Client: I have a nanobody aimed at a flowering-plant protein annotated as clustered mitochondria protein N-terminal domain-containing protein, possibly just one domain of it.

Target: MAPKSGKGKTNKAKAEKKKKEEKAVAPSLVDIIVVTPFDSQVVLKGISTDKILDVRKLLAVKVETCHFTNYSLSHEVKGQRLNDRVEVVTLKPCLLRMVEGR

Starting nanobody: QVQLVESGGGLVQAGGSLRLSCAASGFSIYTSIMYWYRQAPGKEREWVAAIIANLGYIEYADSVKGRFTISRDNAKNTVYLQMNSLKPEDTAVYYCYVRKGRPYWGQGTQVTVSA

Structure prediction before any mutation:
């Protein structure tokens, strides 16, 4: 028994599929400014999908910051400590402070 | 000792312009992150703009982008906020801010935008 290839496209199958497709957004470059415990600033070149964990990885390889191993990151403007899963694009401005210790 | 003194506030009609100044002493603004904040009556203090002169870094809050311009004069150790196309919702006390070991705030300057 052959399936019917009727003209009535079954839009119903997706009439409920809601039309709002979410487009994939290509990553873009992001400048991430980190203030060290000595009140100096380091510029990290990140991408829009980076998280705080990625910021830690970038800091670990820069000569200015690689020796800091026991610190947290806080949002400079809001003063909030940032866990590693926070996406950097949600931070406005993207200015972070290294706070020694936990 | 670190000191910040704002000036340039006042009363202006909507659509007008004002230029705020923040004279800094006790440190160099060139290598510091200098901020403008504002606080409207009954609201929390909110960030407006930031500048790091030696890095060429400037950023604005979305609500003022395109209307406000932060700048500095390193010789006068002074930061400016040029405010154009002012709206009643820009009415607030505007503060200059820097962190040098601990937070430092200026006394603030009142900006009032009448409809």

How does it sit?

Consultant: All structures and binding effects here are computed, not measured. Numbering runs sequentially along each chain, without an antibody scheme.

The nanobody covers a patch of strands and adjoining loops. In CDR1, its T31 backbone hydrogen-bonds to target Q41, I33 touches target Q41 and L95, and Y35 hydrogen-bonds to target E76. CDR2 lies against the target's I33, Q41, V43, P93 and L95, while CDR3 reaches its D39 and R97. Framework residues meet target V77, K92 and P93. This design is our first reference, and each variant is compared with the best so far.

Client: Binder I52, in CDR2, rests against target Q41. What does I52→F do?

Consultant: The modelled interaction gets weaker. The phenylalanine keeps Q41 and reaches target I33, which binder L55 now touches too. Extra contact brings no benefit, perhaps because the ring fits less comfortably than isoleucine.

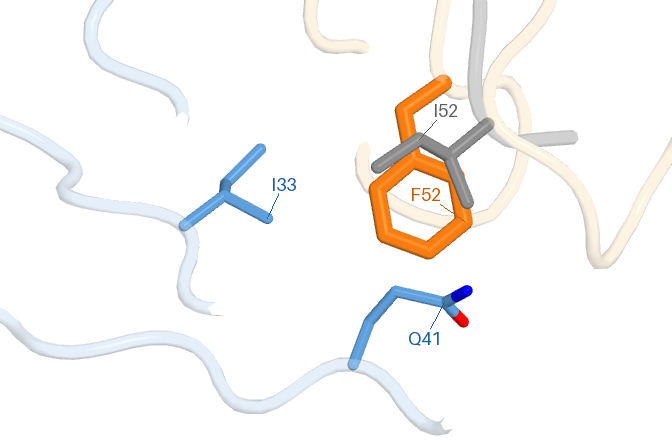
Binder I52→F beside target I33 and Q41, with the old side chain gray, the new one orange and target residues blue. Only one of the repeated predictions is pictured each time, with dashes for its possible hydrogen bonds; the text counts only contacts that most of the models share.

Client: What about L55→N with R99→P? Binder L55 touches target V43, and R99 lies against the similarly charged target R97.

Consultant: The modelled interaction becomes far weaker, with no dependable placement of the nanobody. Asparagine removes a hydrophobic surface and proline constrains the CDR3 backbone. Either or both could be responsible.

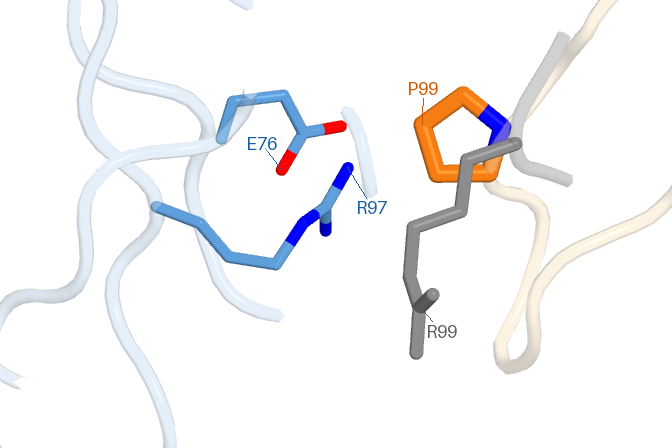
Binder R99→P with target E76 and R97.

Client: The binder's I33 contacts target Q41 and L95. How does I33→L fare?

Consultant: It strengthens the modelled interaction and becomes the reference. Leucine touches the same two residues. Elsewhere, binder W47 and D62 lose target K92, including the D62 salt bridge, and binder Y57 loses target L95. Those contacts don't explain the gain, though leucine's different branching may fit better.

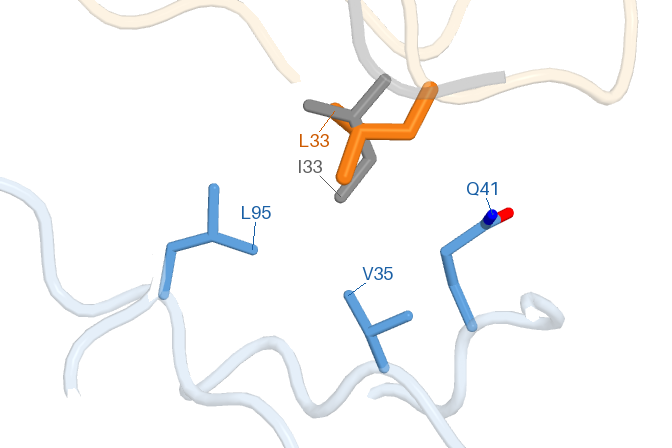
Binder I33→L among target V35, Q41 and L95.

Client: In this reference, binder R99 forms a salt bridge with target D39 while staying near target R97. What happens with R99→H?

Consultant: The modelled interaction is about unchanged, so arginine stays. Histidine hydrogen-bonds to D39 and touches both D39 and R97, while binder L33 loses target Q41. Giving up a salt bridge may be offset by less repulsion from R97, since histidine is mostly neutral.

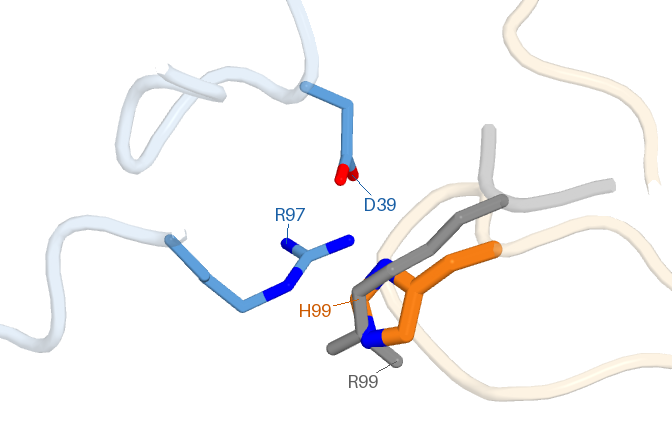
Binder R99→H with target D39 and R97.

Client: Suppose we pair L55→V and Y57→H in CDR2, where the old residues touch target V43 and I33 respectively?

Consultant: That makes the modelled interaction much weaker. Valine still meets V43, and histidine contacts target D31 as well as I33. Both side chains are smaller, so they may cover this hydrophobic stretch less well, but their effects can't be separated.

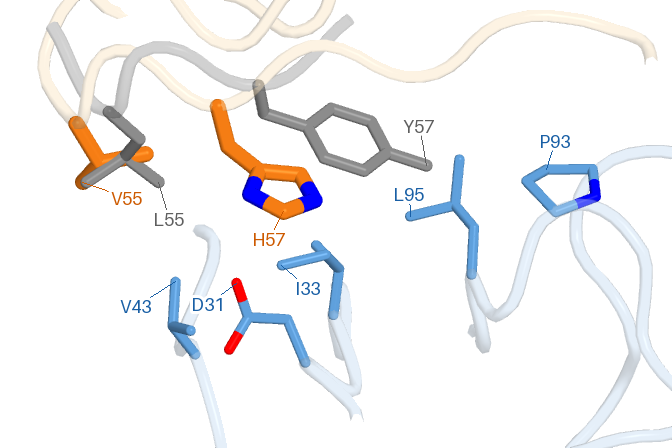
Binder Y57→H and L55→V with target D31, I33, V43, P93 and L95.

Client: And R99→I, replacing the binder arginine that pairs with target D39 near target R97?

Consultant: The modelled interaction weakens sharply. Isoleucine touches R97 but offers D39 no polar partner. Arginine and histidine both provide one, which suggests that removing the like charge is not enough if the bond to D39 goes too.

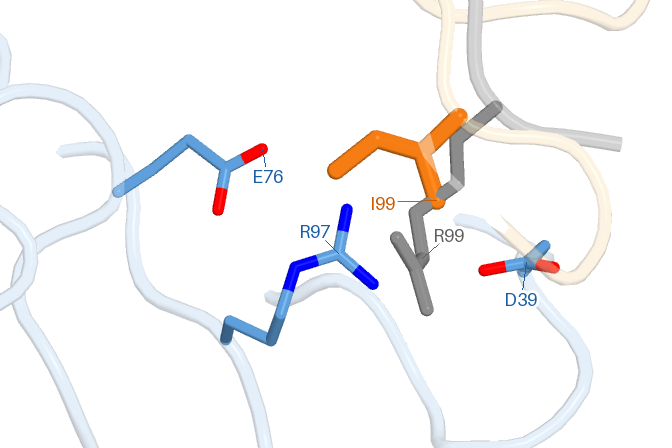
Binder R99→I with target D39, E76 and R97.

Client: Binder E59 sits against target P93. What comes of E59→N?

Consultant: A weaker modelled interaction. Asparagine still touches P93, so the contacts give no clear reason. Glutamate's extra length may help, or its charge may suit the neighbourhood of target K92.

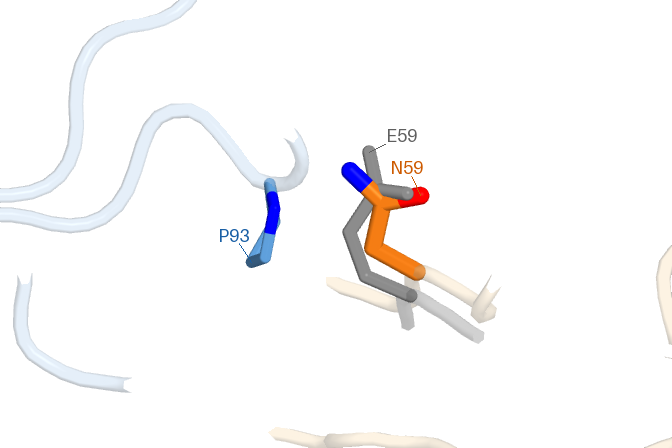
Binder E59→N beside target P93.

Client: How about L33→V with N54→K? Binder L33 meets target Q41 and L95, while N54 has no consistent contact.

Consultant: Together they weaken the modelled interaction. Valine keeps Q41 but loses L95, and lysine finds no steady partner. The binder's T31 backbone regains its hydrogen bond to Q41, and its Y35 picks up target V77. The cost could come from the shorter side chain, the added charge or both.

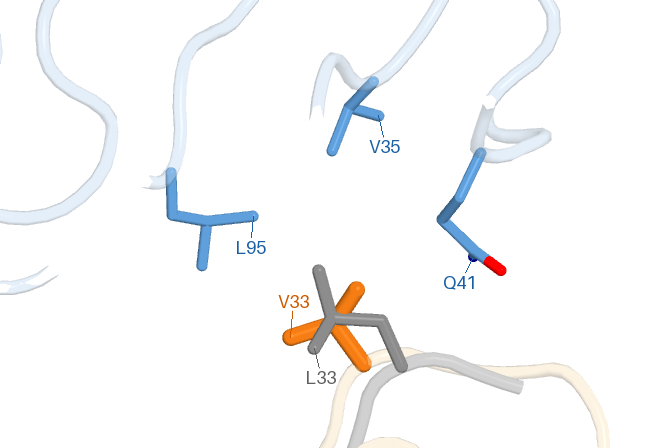
Binder L33→V among target V35, Q41 and L95.

Client: What if that leucine, against target Q41 and L95, is changed by L33→P instead?

Consultant: The modelled interaction holds roughly steady, and leucine is retained. Proline touches only Q41. However, binder Y35 gains target V77, binder Y37 hydrogen-bonds to the V77 backbone, and binder L55 reaches target I33. These adjustments may compensate for losing L95.

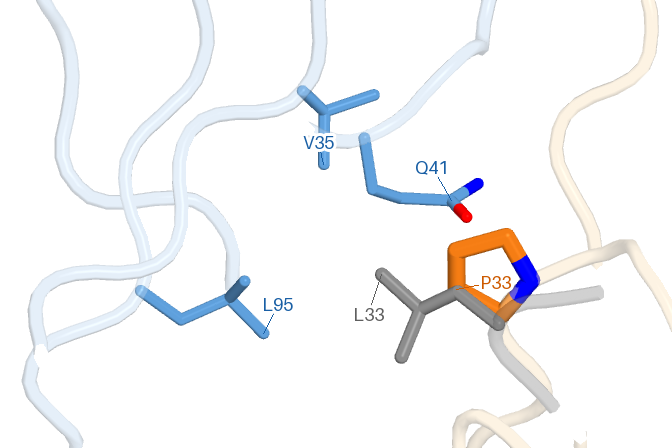
Binder L33→P among target V35, Q41 and L95.

Client: Binder Y35 lies against target E76 and hydrogen-bonds to it. What does Y35→K give?

Consultant: Little difference in the modelled interaction, so we keep tyrosine. Lysine stays against E76, forming a salt bridge and a hydrogen bond to its backbone. Binder L33 trades target Q41 for E76, and binder Y57 regains target L95. The charge pair plausibly makes up for the ring here.

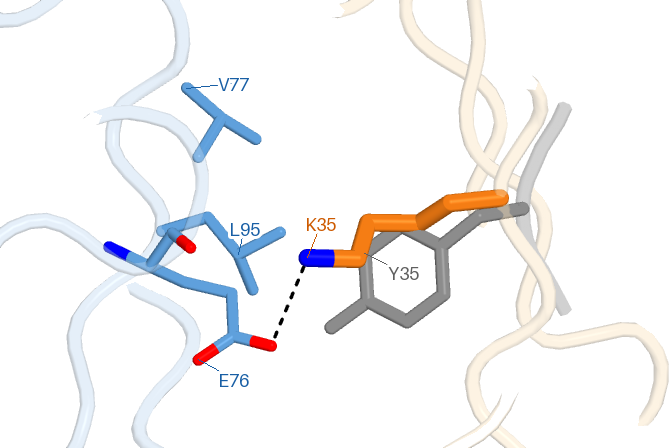
Binder Y35→K with target E76, V77 and L95.

Client: In CDR3, binder K100 only grazes target D39. What is the effect of K100→R?

Consultant: The modelled interaction stays much the same, and the change is not adopted. Arginine keeps the positive charge and has equally marginal contact with D39, so it probably adds nothing new.

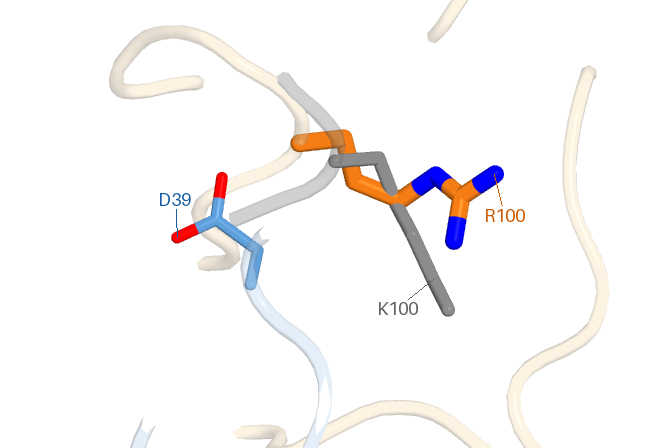
Binder K100→R near target D39.

Client: And K100→P, from that same glancing contact with target D39?

Consultant: With proline, the modelled interaction gets weaker. Contact with D39 remains marginal. Binder D62 recovers its salt bridge to target K92, while binder L33 loses target Q41. Proline may restrict the loop between binder positions 99 and 101, or the lost charge may have helped attract D39.

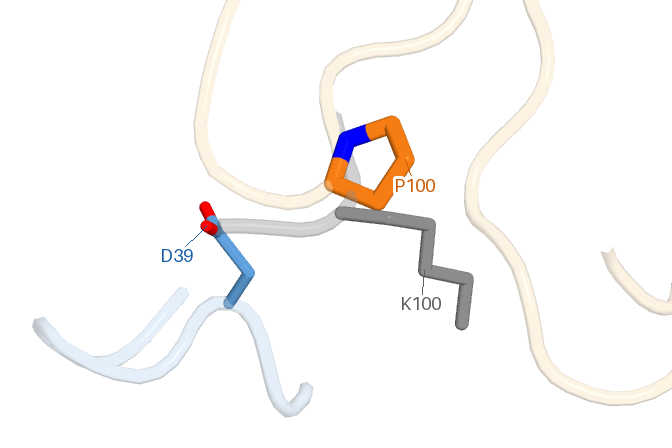
Binder K100→P near target D39.

Client: What about combining L33→V and R99→H? Binder L33 touches target Q41 and L95, and R99 pairs with target D39 close to target R97.

Consultant: The modelled interaction gets stronger, and this variant is the new reference. Valine touches Q41, while histidine hydrogen-bonds to D39 and rests against R97. Binder T31 recovers its backbone bond to Q41, and binder Y35 gains target V77.

Histidine alone made little difference, and valine's other appearance was alongside N54→K, so neither can take sole credit. A smaller residue at 33 may let the nanobody settle in a way that suits the histidine.

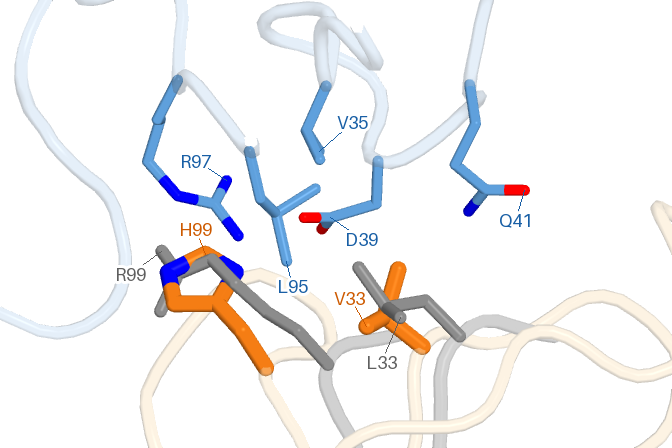
Binder R99→H and L33→V with target V35, D39, Q41, L95 and R97.

Client: Binder S32 just brushes target Q41. How does S32→V turn out?

Consultant: There is no appreciable shift in the modelled interaction, and serine stays. Valine hardly reaches Q41 either, suggesting that this side chain contributes little to the interface.

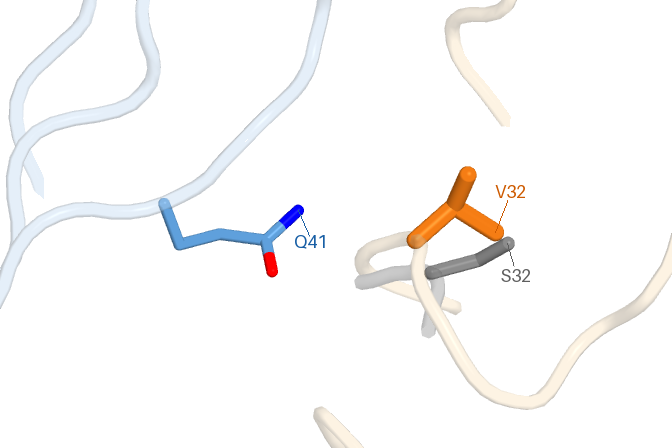
Binder S32→V near target Q41.

Client: Binder V33 now rests against target Q41. What happens with V33→Y?

Consultant: The modelled interaction is far weaker, and the prediction no longer settles on a reliable arrangement. Isoleucine, leucine, valine and proline have all been accommodated here, so tyrosine is probably too bulky for the space.

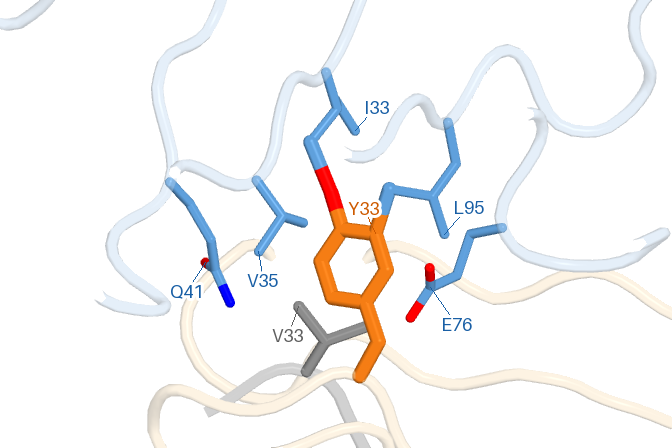
Binder V33→Y among target I33, V35, Q41, E76 and L95.

Client: Binder T31 hydrogen-bonds to target Q41 through its backbone. What about T31→I?

Consultant: That leaves the modelled interaction essentially level, so threonine is kept. Isoleucine makes the same bond. Because it comes from the main chain, the side chain's identity probably matters little.

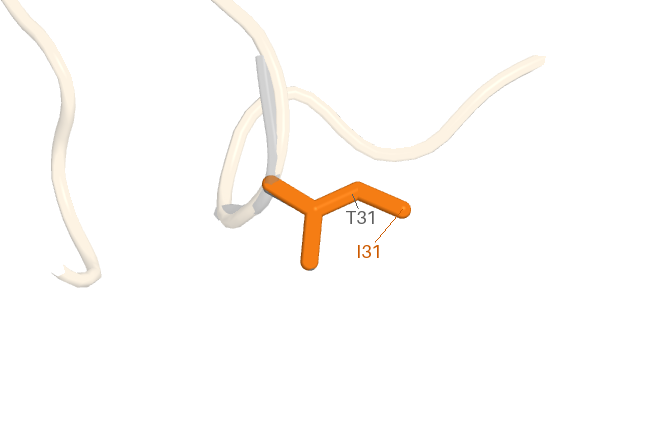
Binder T31→I, with no target residue close enough to be drawn.

Client: Binder Y57 touches target I33. How does Y57→W compare?

Consultant: The modelled interaction grows stronger, and we carry tryptophan into the reference. It keeps I33 and adds target P93 and L95. Its larger ring system seems to span these three hydrophobic residues better than tyrosine does.

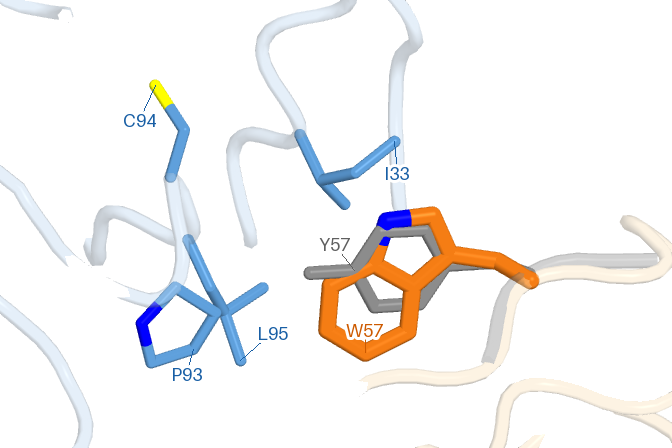
Binder Y57→W with target I33, P93, C94 and L95.

Client: Binder Y35 now touches target E76, V77 and L95, and hydrogen-bonds to E76. What does Y35→K do in this setting?

Consultant: Here the modelled interaction becomes much weaker. Lysine again forms a salt bridge with E76 and bonds to its backbone, but it doesn't replace the contacts with V77 and L95. Binder H99 also stops lying against target D39.

When this change was neutral, tyrosine touched only E76. The ring now appears to do hydrophobic work that a charge pair cannot cover, so a change tolerated in one design may be costly in another.

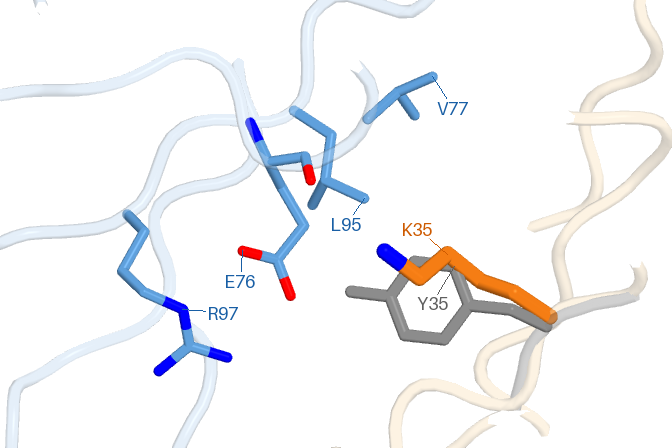
Binder Y35→K with target E76, V77, L95 and R97.

Client: Binder I52 still rests against target Q41. What about I52→N?

Consultant: The modelled interaction weakens greatly, and no trustworthy binding arrangement emerges. Although Q41 is polar, a polar neighbour is not automatically a good match. Taken with the phenylalanine result, this suggests a need for a medium-sized aliphatic side chain.

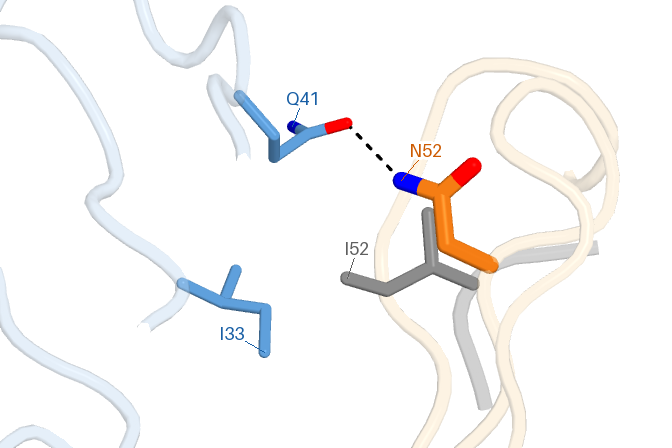
Binder I52→N beside target I33 and Q41.

Client: Which design is best overall?

Consultant: The one carrying I33→V, Y57→W and R99→H relative to the start. Its modelled interaction is far stronger than the starting design's, and its interface is predicted with confidence.

Final nanobody: QVQLVESGGGLVQAGGSLRLSCAASGFSIYTSVMYWYRQAPGKEREWVAAIIANLGWIEYADSVKGRFTISRDNAKNTVYLQMNSLKPEDTAVYYCYVHKGRPYWGQGTQVTVSA

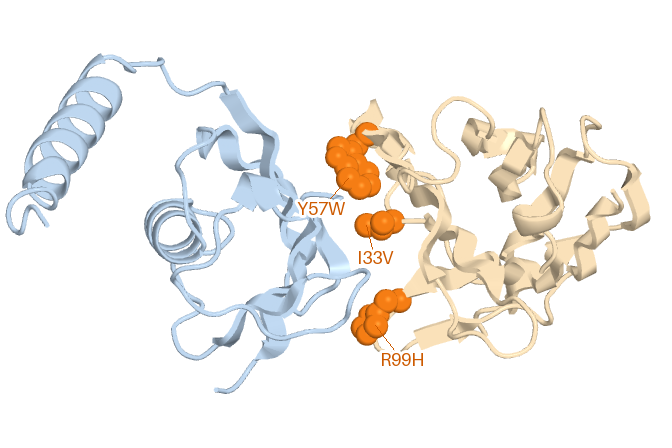
The whole final complex, with the target pale blue, the binder pale orange and side chains that differ from the start as orange spheres.

Client: So what does this target want from a binder?

Consultant: The predictions favor aromatic cover for its hydrophobic patch. Binder W57 spans target I33, P93 and L95, while Y35 covers target V77 and L95 and hydrogen-bonds to target E76. Framework W47 adds contact with V77 and P93.

Beside target Q41, they favor a compact nonpolar residue at binder position 33 and isoleucine at 52. At binder position 99, they favor a side chain that can bond to target D39. Histidine, paired with V33, does best, and in the final design it also hydrogen-bonds to target R97.

Binder L55 against target V43 is worth keeping, though it was never changed alone, and glutamate does better than asparagine at 59, beside target P93. The backbones of binder T31 and G101 bond to target Q41 and D39 respectively. Binder positions 31 and 32 tolerate the changes tried, as does 100 with arginine.

The predictions argue against a bulky ring at binder position 33 or 52, asparagine at 52, a purely hydrophobic residue at 99, proline at 100, and lysine at 35 once the tyrosine there covers target V77 and L95.